Designing a minibinder against bacterial thioredoxin

The target is a bacterial thioredoxin, a small protein that reduces disulfide bonds in other proteins.

Target sequence: MSSELIVHTSDAAFEKDVLNADIPVLLDFWAPWCGPCKMIAPILDDIAAEFEGRLKVVKLNIDDNEATPSRFGVRGIPTLMVFKNGEVVATKVGALAKGQLTAFVEASIA

Starting binder, 70 residues: GEEKIERELRRKKDKYMEHPEEYFVRYMKERIGFSEEDAKKMYEGMDEEEYRDFLKIRMRRLRRKLLALQ

Structure prediction before any mutation:
Amino acid sequence: MSSELIVHTSDAAFEKDVLNADIPVLLDFWAPWCGPCKMIAPILDDIAAEFEGRLKVVKLNIDDNEATPSRFGVRGIPTLMVFKNGEVVATKVGALAKGQLTAFVEASIA
Amino acid sequence: GEEKIERELRRKKDKYMEHPEEYFVRYMKERIGFSEEDAKKMYEGMDEEEYRDFLKIRMRRLRRKLLALQ
């Protein structure tokens, strides 16, 4: 598993890491105390490796970054959003199995 | 000093363990910006271990903040 492909963004780096990215972004809003968030973490590592070059996987810790969750109307965690050209094109709330997450990503970046 | 900080941390920890939903909901509303309804939904989905992890992180950060103020 290759967690070094995951970009850990912040409120300050969000525009650079997500909005100004040159390829689609899968953004994970998470927290270290959130059990379902921890369950999908290894799946996101797999997705990052499988989609390297076609998708940028980014994580934002809501405990440390209060502005961005509010800006995008996050109502629970984990929340997964796909960005293309700085715009949200898909949103999924809750943990997903790998096959479901892979299908979500494929549909969103097509 | 340190004795005052440890007494304050213990007092807050005991309070938050007595009223876990109230504290969690208030934190999510005031610090993160979730609605009360959404924060309550999140709490209902949490198990005891998740709440203890939440509280452990909150206490660690509070300790750092109090030490920085000395």
């Amino acid at each position: 598993m290759s967690s070094e492909l995951i970009v850990h963004t912040s409120d300050a780096a969000f525009e650079k890491d997500v909005l100004n990215a040159d390829i689609p972004v899968l953004l994970d809003f998470w927290a270290p105390w959130c059990g379902p968030c921890k369950m999908i973490a290894p799946i996101l590592d797999d997705i990052a490796a499988e989609f390297e070059g076609r998708l940028k996987v980014v994580k934002l810790n809501i405990d440390d970054n209060e502005a961005t969750p509010s800006r995008f109307g996050v109502r629970g965690i984990p929340t997964l959003m796909v960005f293309k050209n700085g715009e949200v094109v898909a949103t999924k709330v809750g943990a997903l199995a790998k096959g479901q997450l892979t299908a979500f990503v494929e549909a969103s970046i097509a | 000093g340190e004795e005052k900080i440890e007494r304050e941390l213990r007092r807050k920890k005991d309070k938050y363990m007595e009223h876990p939903e109230e504290y969690f909901v208030r934190y999510m509303k005031e610090r993160i910006g979730f609605s009360e309804e959404d924060a309550k939904k999140m709490y209902e989905g949490m198990d005891e271990e998740e709440y203890r992890d939440f509280l452990k992180i909150r206490m660690r950060r509070l300790r750092r903040k109090l030490l920085a103020l000395q």

The site on the target has three parts. Pro32, Trp33, Cys34 and Gly35 form a largely nonpolar patch, with Lys38 nearby. A loop from Ile62 to Asn65 carries the acidic Asp63 and Asp64 and leads into a helix bearing Glu66, Pro69 and Ser70. Another loop runs through Val74, Arg75, Gly76 and Ile77.

The starting binder surrounds target Trp33 with Phe24, Met28, Met42, Asp53, Phe54 and Ile57. Its Phe34 lies along target residues 74 to 76, while its Asp38, Asp53 and Arg61 form salt bridges with target Arg75, Lys38 and the aspartate pair, respectively. All structures and binding effects described here come from computation, and none was measured in an experiment. Each mutant is made by editing the best design so far.

Mutant 1. Changing Arg31 to Ala in the binder's second helix gives a design that ranks worse. The arginine only grazes target Glu66, yet with alanine the binder cannot be placed reliably. Removing a positive charge near an acidic surface may be the cost, though so faint a contact explains little. The starting design stays.

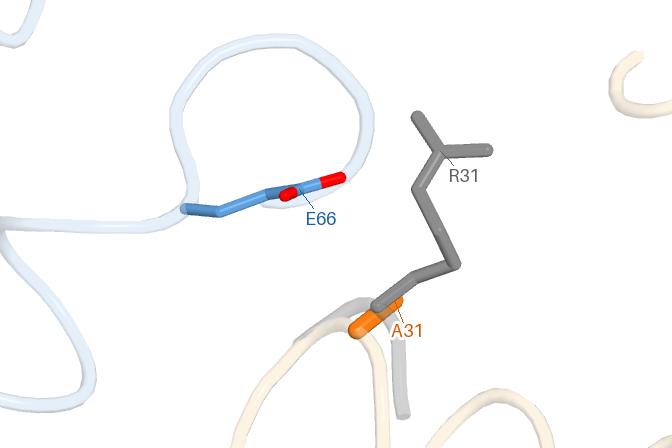
Arg31 to Ala near target Glu66, with the old side chain in gray, the new one in orange and the target's residues in blue. Only one of the repeated predictions is pictured each time, with dashes for its possible hydrogen bonds; the discussion ignores those that don't recur across predictions.

Mutant 2. Phe34 to Trp, in the loop after helix 2, comes with Glu50 to Asn and Asp53 to Glu in helix 4, and the result is predicted to bind better. Phe34 rests against target Val74, Arg75 and Gly76; tryptophan covers Arg75 through Ile77 and hydrogen bonds to the Val74 backbone. Its ring has an NH donor that phenylalanine lacks, which may suit this loop. Binder residue 50 leaves target Gly35 for Trp33, and residue 53 trades its salt bridge with target Lys38 for contact with Pro32. Some contacts elsewhere lapse, including the hydrogen bond from binder Tyr27 to target Asp63. No single edit can take the credit, and all three are carried forward.

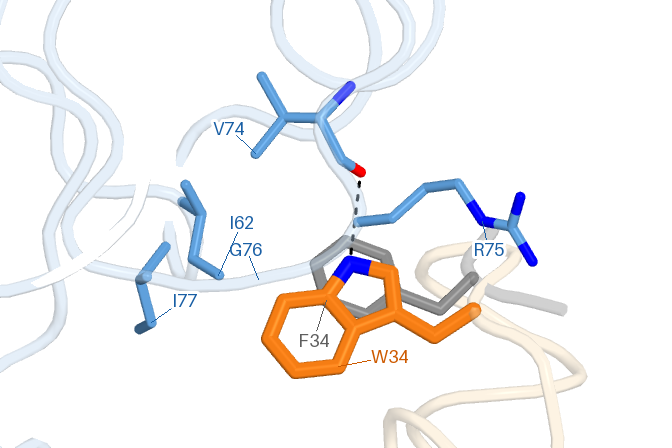
Phe34 to Trp, with target Ile62 and Val74 through Ile77.

Mutant 3. Ile32 to Tyr, in helix 2, brings a predicted gain. Isoleucine hardly reaches target Ile62 and Glu66, whereas tyrosine lies against both and hydrogen bonds to the Ile62 backbone. The longer side chain seems to close a gap, at the price of the contact between binder Trp34 and target Ile77. Tyr32 is kept.

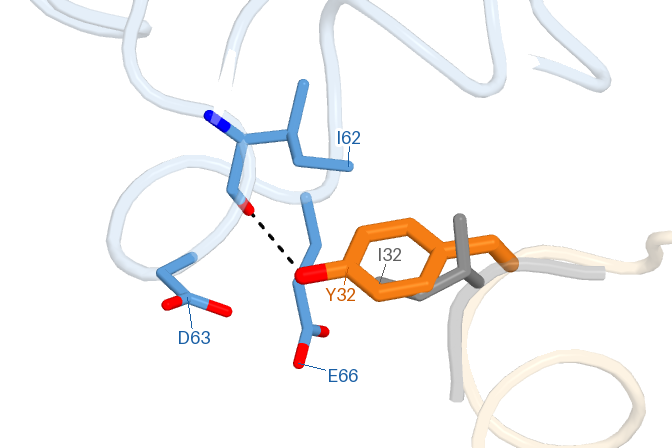
Ile32 to Tyr beside target Ile62, Asp63 and Glu66.

Mutant 4. With Arg58 to Tyr in helix 4, the binder is predicted to bind worse. Arginine forms a salt bridge with target Asp63, and tyrosine finds no lasting partner. A bulky, uncharged ring is probably a poor match for this acidic spot, and the edit is dropped.

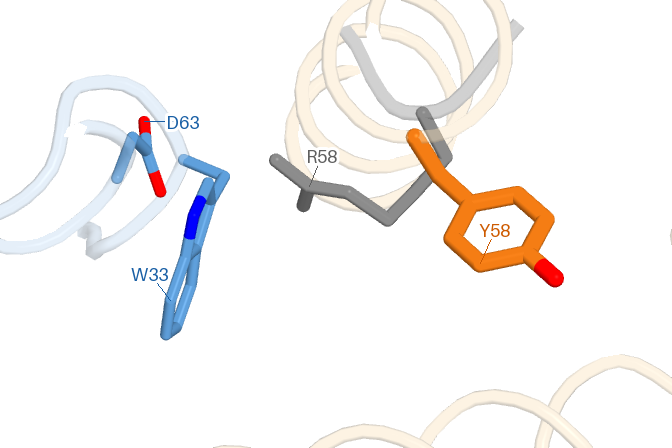
Arg58 to Tyr, with target Trp33 and Asp63.

Mutant 5. Met42 to Arg in helix 3, Met46 to Trp in the following loop and Arg61 to Thr in helix 4 together rank far worse. Both methionines touch target Trp33 beforehand, with Met42 also meeting Cys34, while Arg61 bonds to the backbone of target Asp63 and pairs with Asp64. The mutant has no dependable bound arrangement. Charge or bulk beside the nonpolar patch could be responsible, as could the shortening of residue 61. None of the edits is kept.

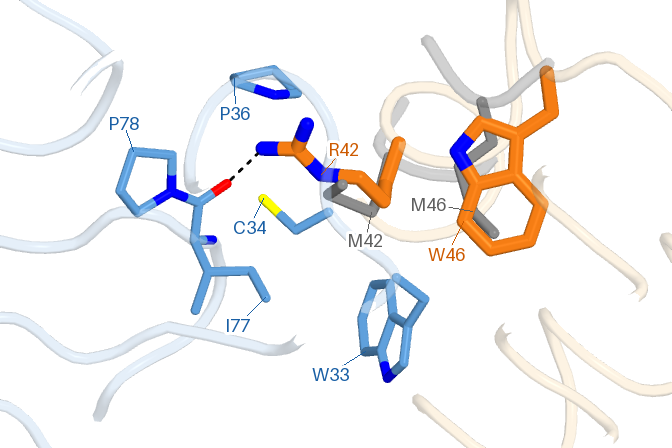
Met42 to Arg and Met46 to Trp among target Trp33, Cys34, Pro36, Ile77 and Pro78.

Mutant 6. The loop edit Trp34 to Asp produces a large predicted loss. Tryptophan bonds to the backbone of target Val74 and covers Arg75 and Gly76; with aspartate, the binder's position becomes uncertain. An acid might look like a natural partner for Arg75, but this loop appears to need a broad surface to lie against. Trp34 stays.

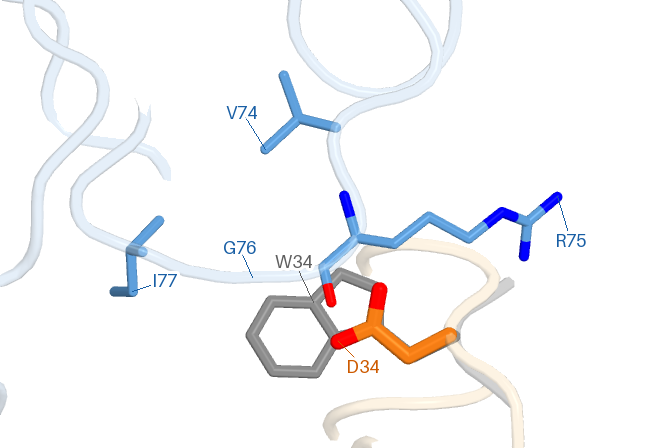
Trp34 to Asp, with the mutant overlaid on the earlier design's pose beside target Val74 through Ile77.

Mutant 7. Trp34 to Phe in the loop, joined by Asn50 to Tyr and Phe54 to Met in helix 4, ranks far worse. The edits remove the ring NH available to target Val74 and replace side chains that touch target Trp33. No trustworthy complex emerges, so the new contacts are unknown. Phenylalanine at 34 is compatible with the starting interface, which casts some suspicion on the other edits without isolating either. All are discarded.

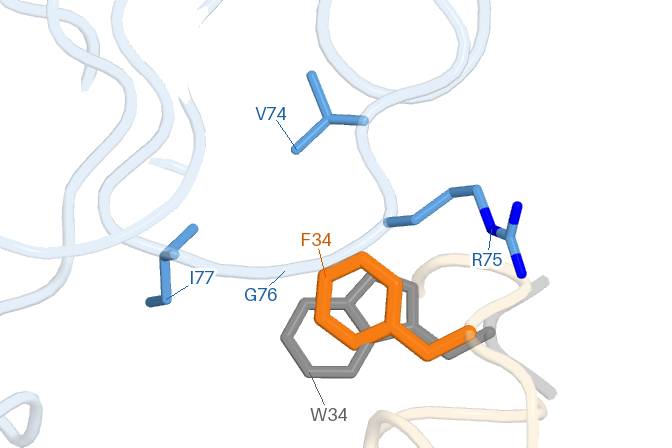
Trp34 to Phe alongside target Val74, Arg75, Gly76 and Ile77.

Mutant 8. Met42 to Gln, in helix 3, is predicted to bind better. Methionine touches target Trp33 and Cys34. Glutamine keeps the Trp33 contact, reaches target Ile77 and hydrogen bonds to its backbone, while binder Asp38 settles against target Arg75. The likely advantage is an amide that can satisfy an exposed backbone group on a side chain of about the same length. Gln42 joins the best design so far.

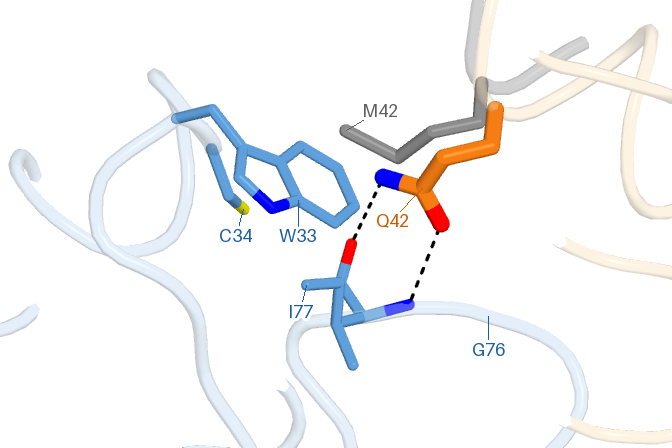
Met42 to Gln, with target Trp33, Cys34, Gly76 and Ile77.

Mutant 9. Combining Arg31 to Ala in helix 2 with Arg58 to Glu and Lys65 to Glu in helix 4 gives a large predicted loss. Residue 31 loses the salt bridge it now makes with target Glu66, and residue 58 loses its bridge to Asp63; binder residue 65 has no stable contact in either form. Binder Arg61 also gives up its backbone hydrogen bond, and new bridges from Arg60 and Arg64 to target Asp64 do not compensate. Making the binder much more negative opposite an acidic surface is a plausible cause. The edits are dropped.

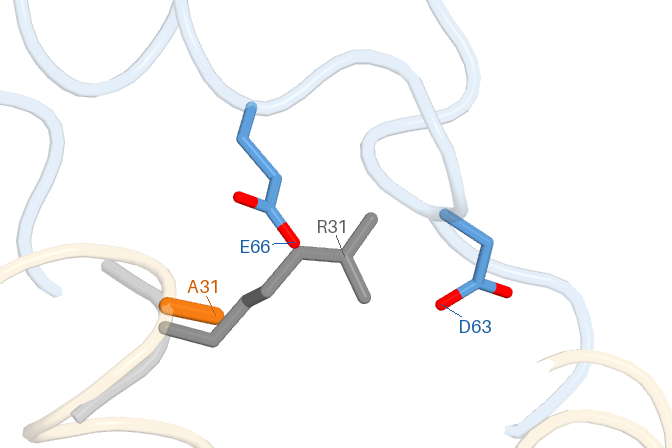
Arg31 to Ala near target Asp63 and Glu66.

Mutant 10. Arg58 to Gln, in helix 4, ranks about the same. The salt bridge with target Asp63 gives way to a glancing contact, so that bridge appears dispensable. This suggests that the loss with tyrosine in mutant 4 involves the ring's size or shape, beyond the missing charge. The best design so far is unchanged.

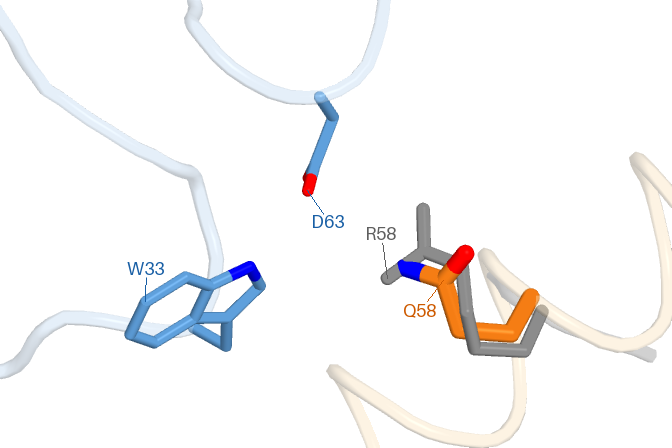
Arg58 to Gln, with target Trp33 and Asp63.

Mutant 11. Tyr27 to Arg, in helix 2, ranks better. Neither side chain holds a steady contact with the target, although nearby binder Arg31 now leans on target Asp63. The contacts at position 27 do not explain the result; longer-range attraction to the acidic patch is one possibility. Arg27 is carried forward.

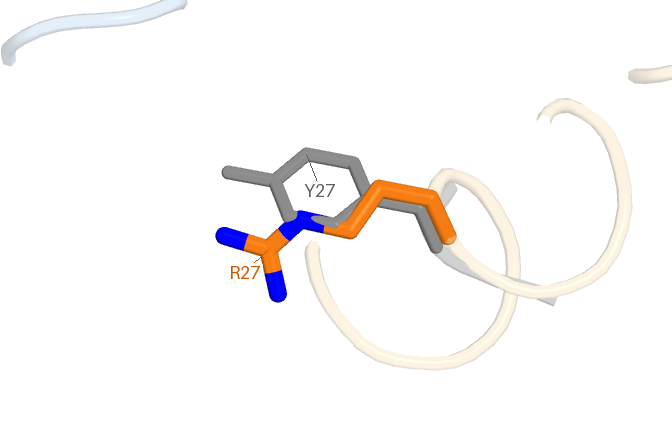
Tyr27 to Arg, with no target residue close enough to be drawn.

Mutant 12. Gly33 to Glu, in the loop after helix 2, leaves predicted binding essentially unchanged. Glycine just brushes target Arg75, and glutamate forms no lasting contact with it. Opposite charges in the same neighbourhood do not necessarily pair. The binder keeps Gly33.

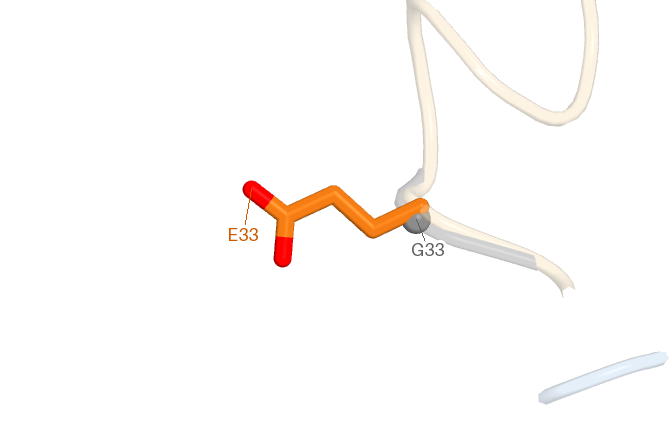
Gly33 to Glu, with no target residue near enough to appear.

Mutant 13. With Trp34 to Glu in the same loop, the design is predicted to bind far worse. In place of tryptophan's hydrogen bond to target Val74 and its cover over Arg75 and Gly76, there is no well-defined complex. Glutamate reaches farther than aspartate and meets the same fate, supporting the idea that charge cannot substitute for the ring. Trp34 is retained.

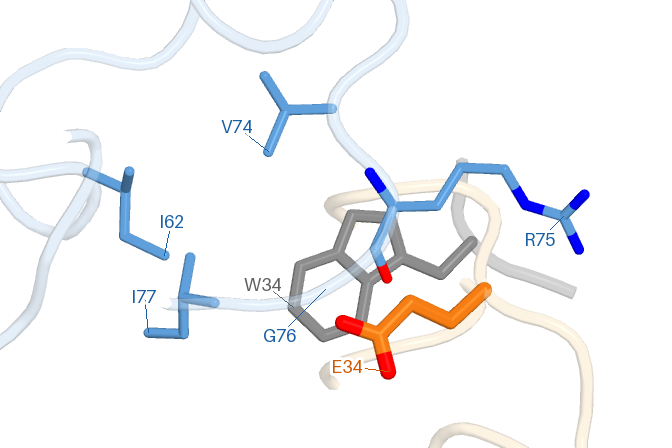
Trp34 to Glu, with target Ile62 and Val74 through Ile77.

Mutant 14. Phe54 to Leu, in helix 4, causes a large predicted loss. Leucine still touches target Trp33 and adds Pro32, but the surrounding interface shifts. Binder Glu53 leaves both residues and Arg31 stops resting on target Asp63, while new contacts include binder Tyr51 on Trp33. These exchanges do not readily explain so large an effect. A flat aromatic ring may fit the target tryptophan much more closely than a branched side chain does. Phe54 stays.

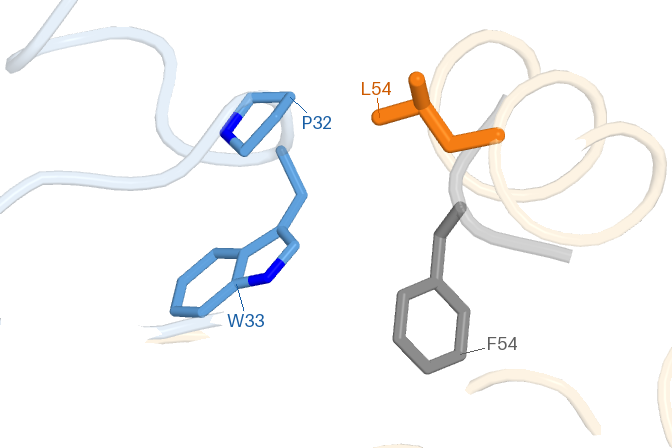
Phe54 to Leu beside target Pro32 and Trp33, with the old binder overlaid on the new pose.

Mutant 15. Asp14 to Lys in helix 1, with Ile57 to Tyr and Arg58 to Gln in helix 4, yields a predicted gain. Tyr57 keeps isoleucine's contact with target Pro32 and extends to Asp63. Gln58 hydrogen bonds to that aspartate, which Arg58 no longer holds steadily by this stage. Residue 14 makes no stable contact but adds positive charge. Binder Gln42 and Met46 slip off target Trp33, and Glu53 off Pro32. Since Gln58 alone makes little difference in mutant 10, the benefit may lie in the other edits or in the combination. All three are carried forward.

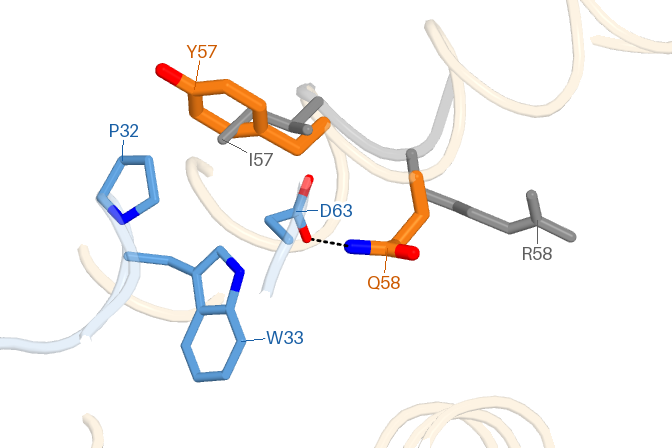
Ile57 to Tyr and Arg58 to Gln, with target Pro32, Trp33 and Asp63.

Mutant 16. Met28 to Trp and Tyr32 to Leu in helix 2, plus Trp34 to Met in the loop, rank far worse. Trp28 keeps the contact with target Trp33 and adds Ile62 and Ile77. However, Leu32 leaves target Ile62 and Glu66 for Pro69, and Met34 touches Arg75 and Gly76 but misses Val74. The backbone hydrogen bonds from positions 32 and 34 disappear, and extra nonpolar contact apparently cannot replace them, though crowding by Trp28 could also contribute. The set is discarded.

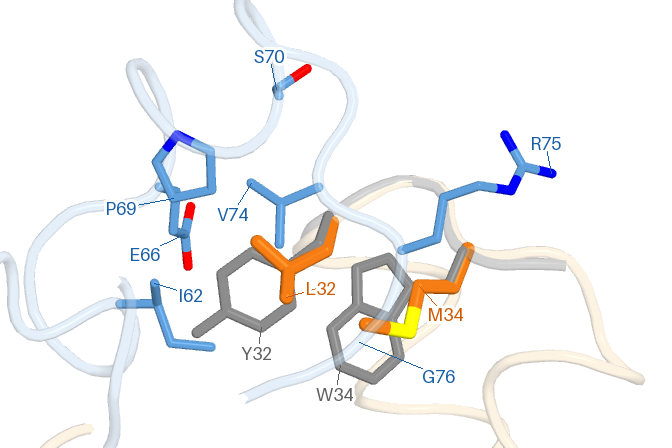
Trp34 to Met and Tyr32 to Leu, with target Ile62, Glu66, Pro69, Ser70 and Val74 through Gly76.

Mutant 17. Tyr32 to Gln, in helix 2, is predicted to bind about equally well. Glutamine preserves both the packing and the backbone hydrogen bond at target Ile62, while giving up Glu66. Neighbours adjust, with binder Trp34 packing against Ile62 instead of Val74. Position 32 thus seems able to do without a ring if it still engages Ile62. Tyr32 remains.

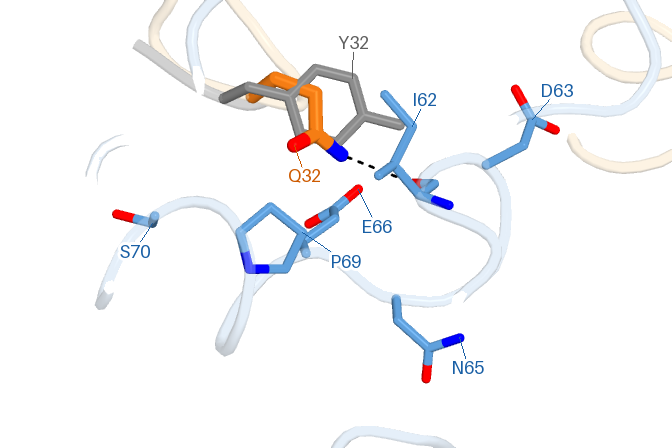
Tyr32 to Gln among target Ile62, Asp63, Asn65, Glu66, Pro69 and Ser70.

Mutant 18. Arg31 to Ala and Tyr32 to Phe in helix 2, together with Tyr57 to Ile in helix 4, rank about level with the best design so far. Ala31 loses the salt bridges to target Asp63 and Glu66, but binder Arg27 now pairs with Glu66, perhaps supplying a backup that mutant 1 lacks. Phe32 gives up the hydrogen bond yet lies against target Ile62, Glu66 and Pro69, and Ile57 touches Pro32 and Asp63 as tyrosine does. Binder Gln42 and Met46 return to target Trp33, which may offset the hydrogen bonds that Gln58 and Arg61 lose at Asp63. The edits are not adopted.

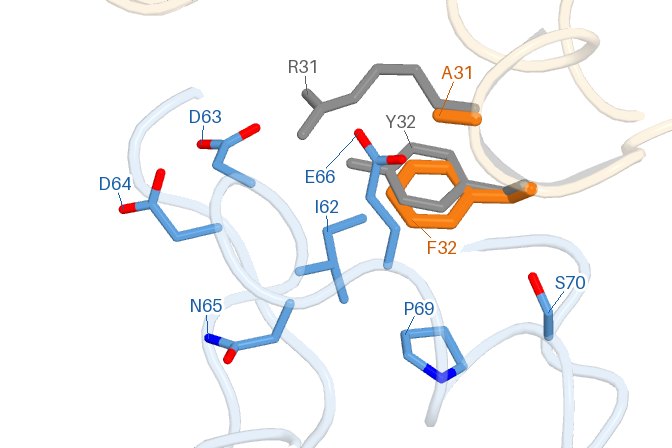
Tyr32 to Phe and Arg31 to Ala, with target Ile62 through Glu66, Pro69 and Ser70.

Mutant 19. Gln42 to Ile in helix 3, with Glu53 to Phe and Gln58 to Lys in helix 4, is predicted to bind far worse. Ile42 touches target Trp33 but loses the backbone hydrogen bond to Ile77. Phe53 only skims the surface where glutamate rests on Trp33 and pairs with target Lys38, and Lys58 does not keep glutamine's bond to Asp63. Each edit removes a polar interaction, so any or all may contribute. None is kept.

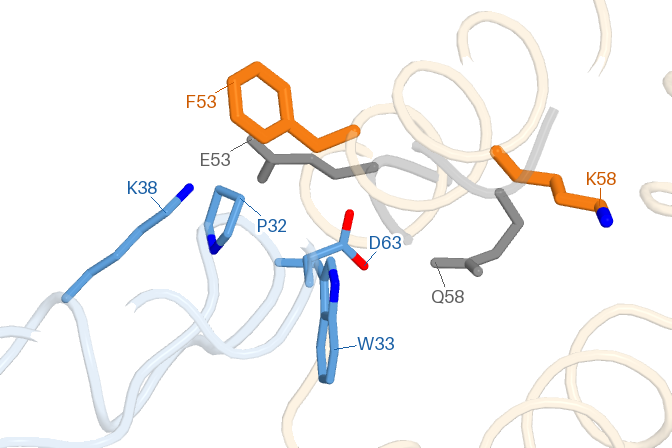
Glu53 to Phe and Gln58 to Lys, with target Pro32, Trp33, Lys38 and Asp63.

The best design overall is mutant 15, which ranks far better than the start and has a confidently predicted interface. It carries Asp14 to Lys, Tyr27 to Arg, Ile32 to Tyr, Phe34 to Trp, Met42 to Gln, Glu50 to Asn, Asp53 to Glu, Ile57 to Tyr and Arg58 to Gln.

Final sequence: GEEKIERELRRKKKKYMEHPEEYFVRRMKERYGWSEEDAKKQYEGMDEENYREFLKYQMRRLRRKLLALQ

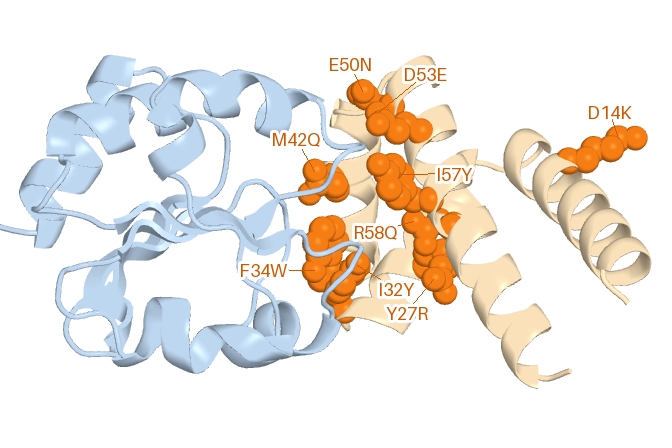
The whole final complex, with the target in pale blue, the binder in pale orange and side chains that differ from the start as orange spheres.

The predictions favor a binder that encloses target Trp33 with nonpolar side chains, here Phe24, Met28 and an aromatic Phe54, and that combines packing with hydrogen bonds to the backbone of the neighbouring loops. Binder Trp34 does this at target Val74, and Gln42 at Ile77. Position 32 appears to need good contact with target Ile62, which tyrosine, glutamine and, alongside other edits, phenylalanine all provide.

Opposite target Asp63, Asp64 and Glu66, the predictions favor a positive and polar face, supplied by binder Arg27, Arg31, Gln58 and Arg61, although individual salt bridges can be exchanged. The binder's acidic Asp38 and Glu53 sit by target Arg75 and Lys38. The clearest things to avoid in the binder are an acid at 34, leucine at 54 and tyrosine at 58. The combined edits also argue against adding negative charge opposite the acidic patch, or giving up several well-placed polar interactions for mostly nonpolar side chains.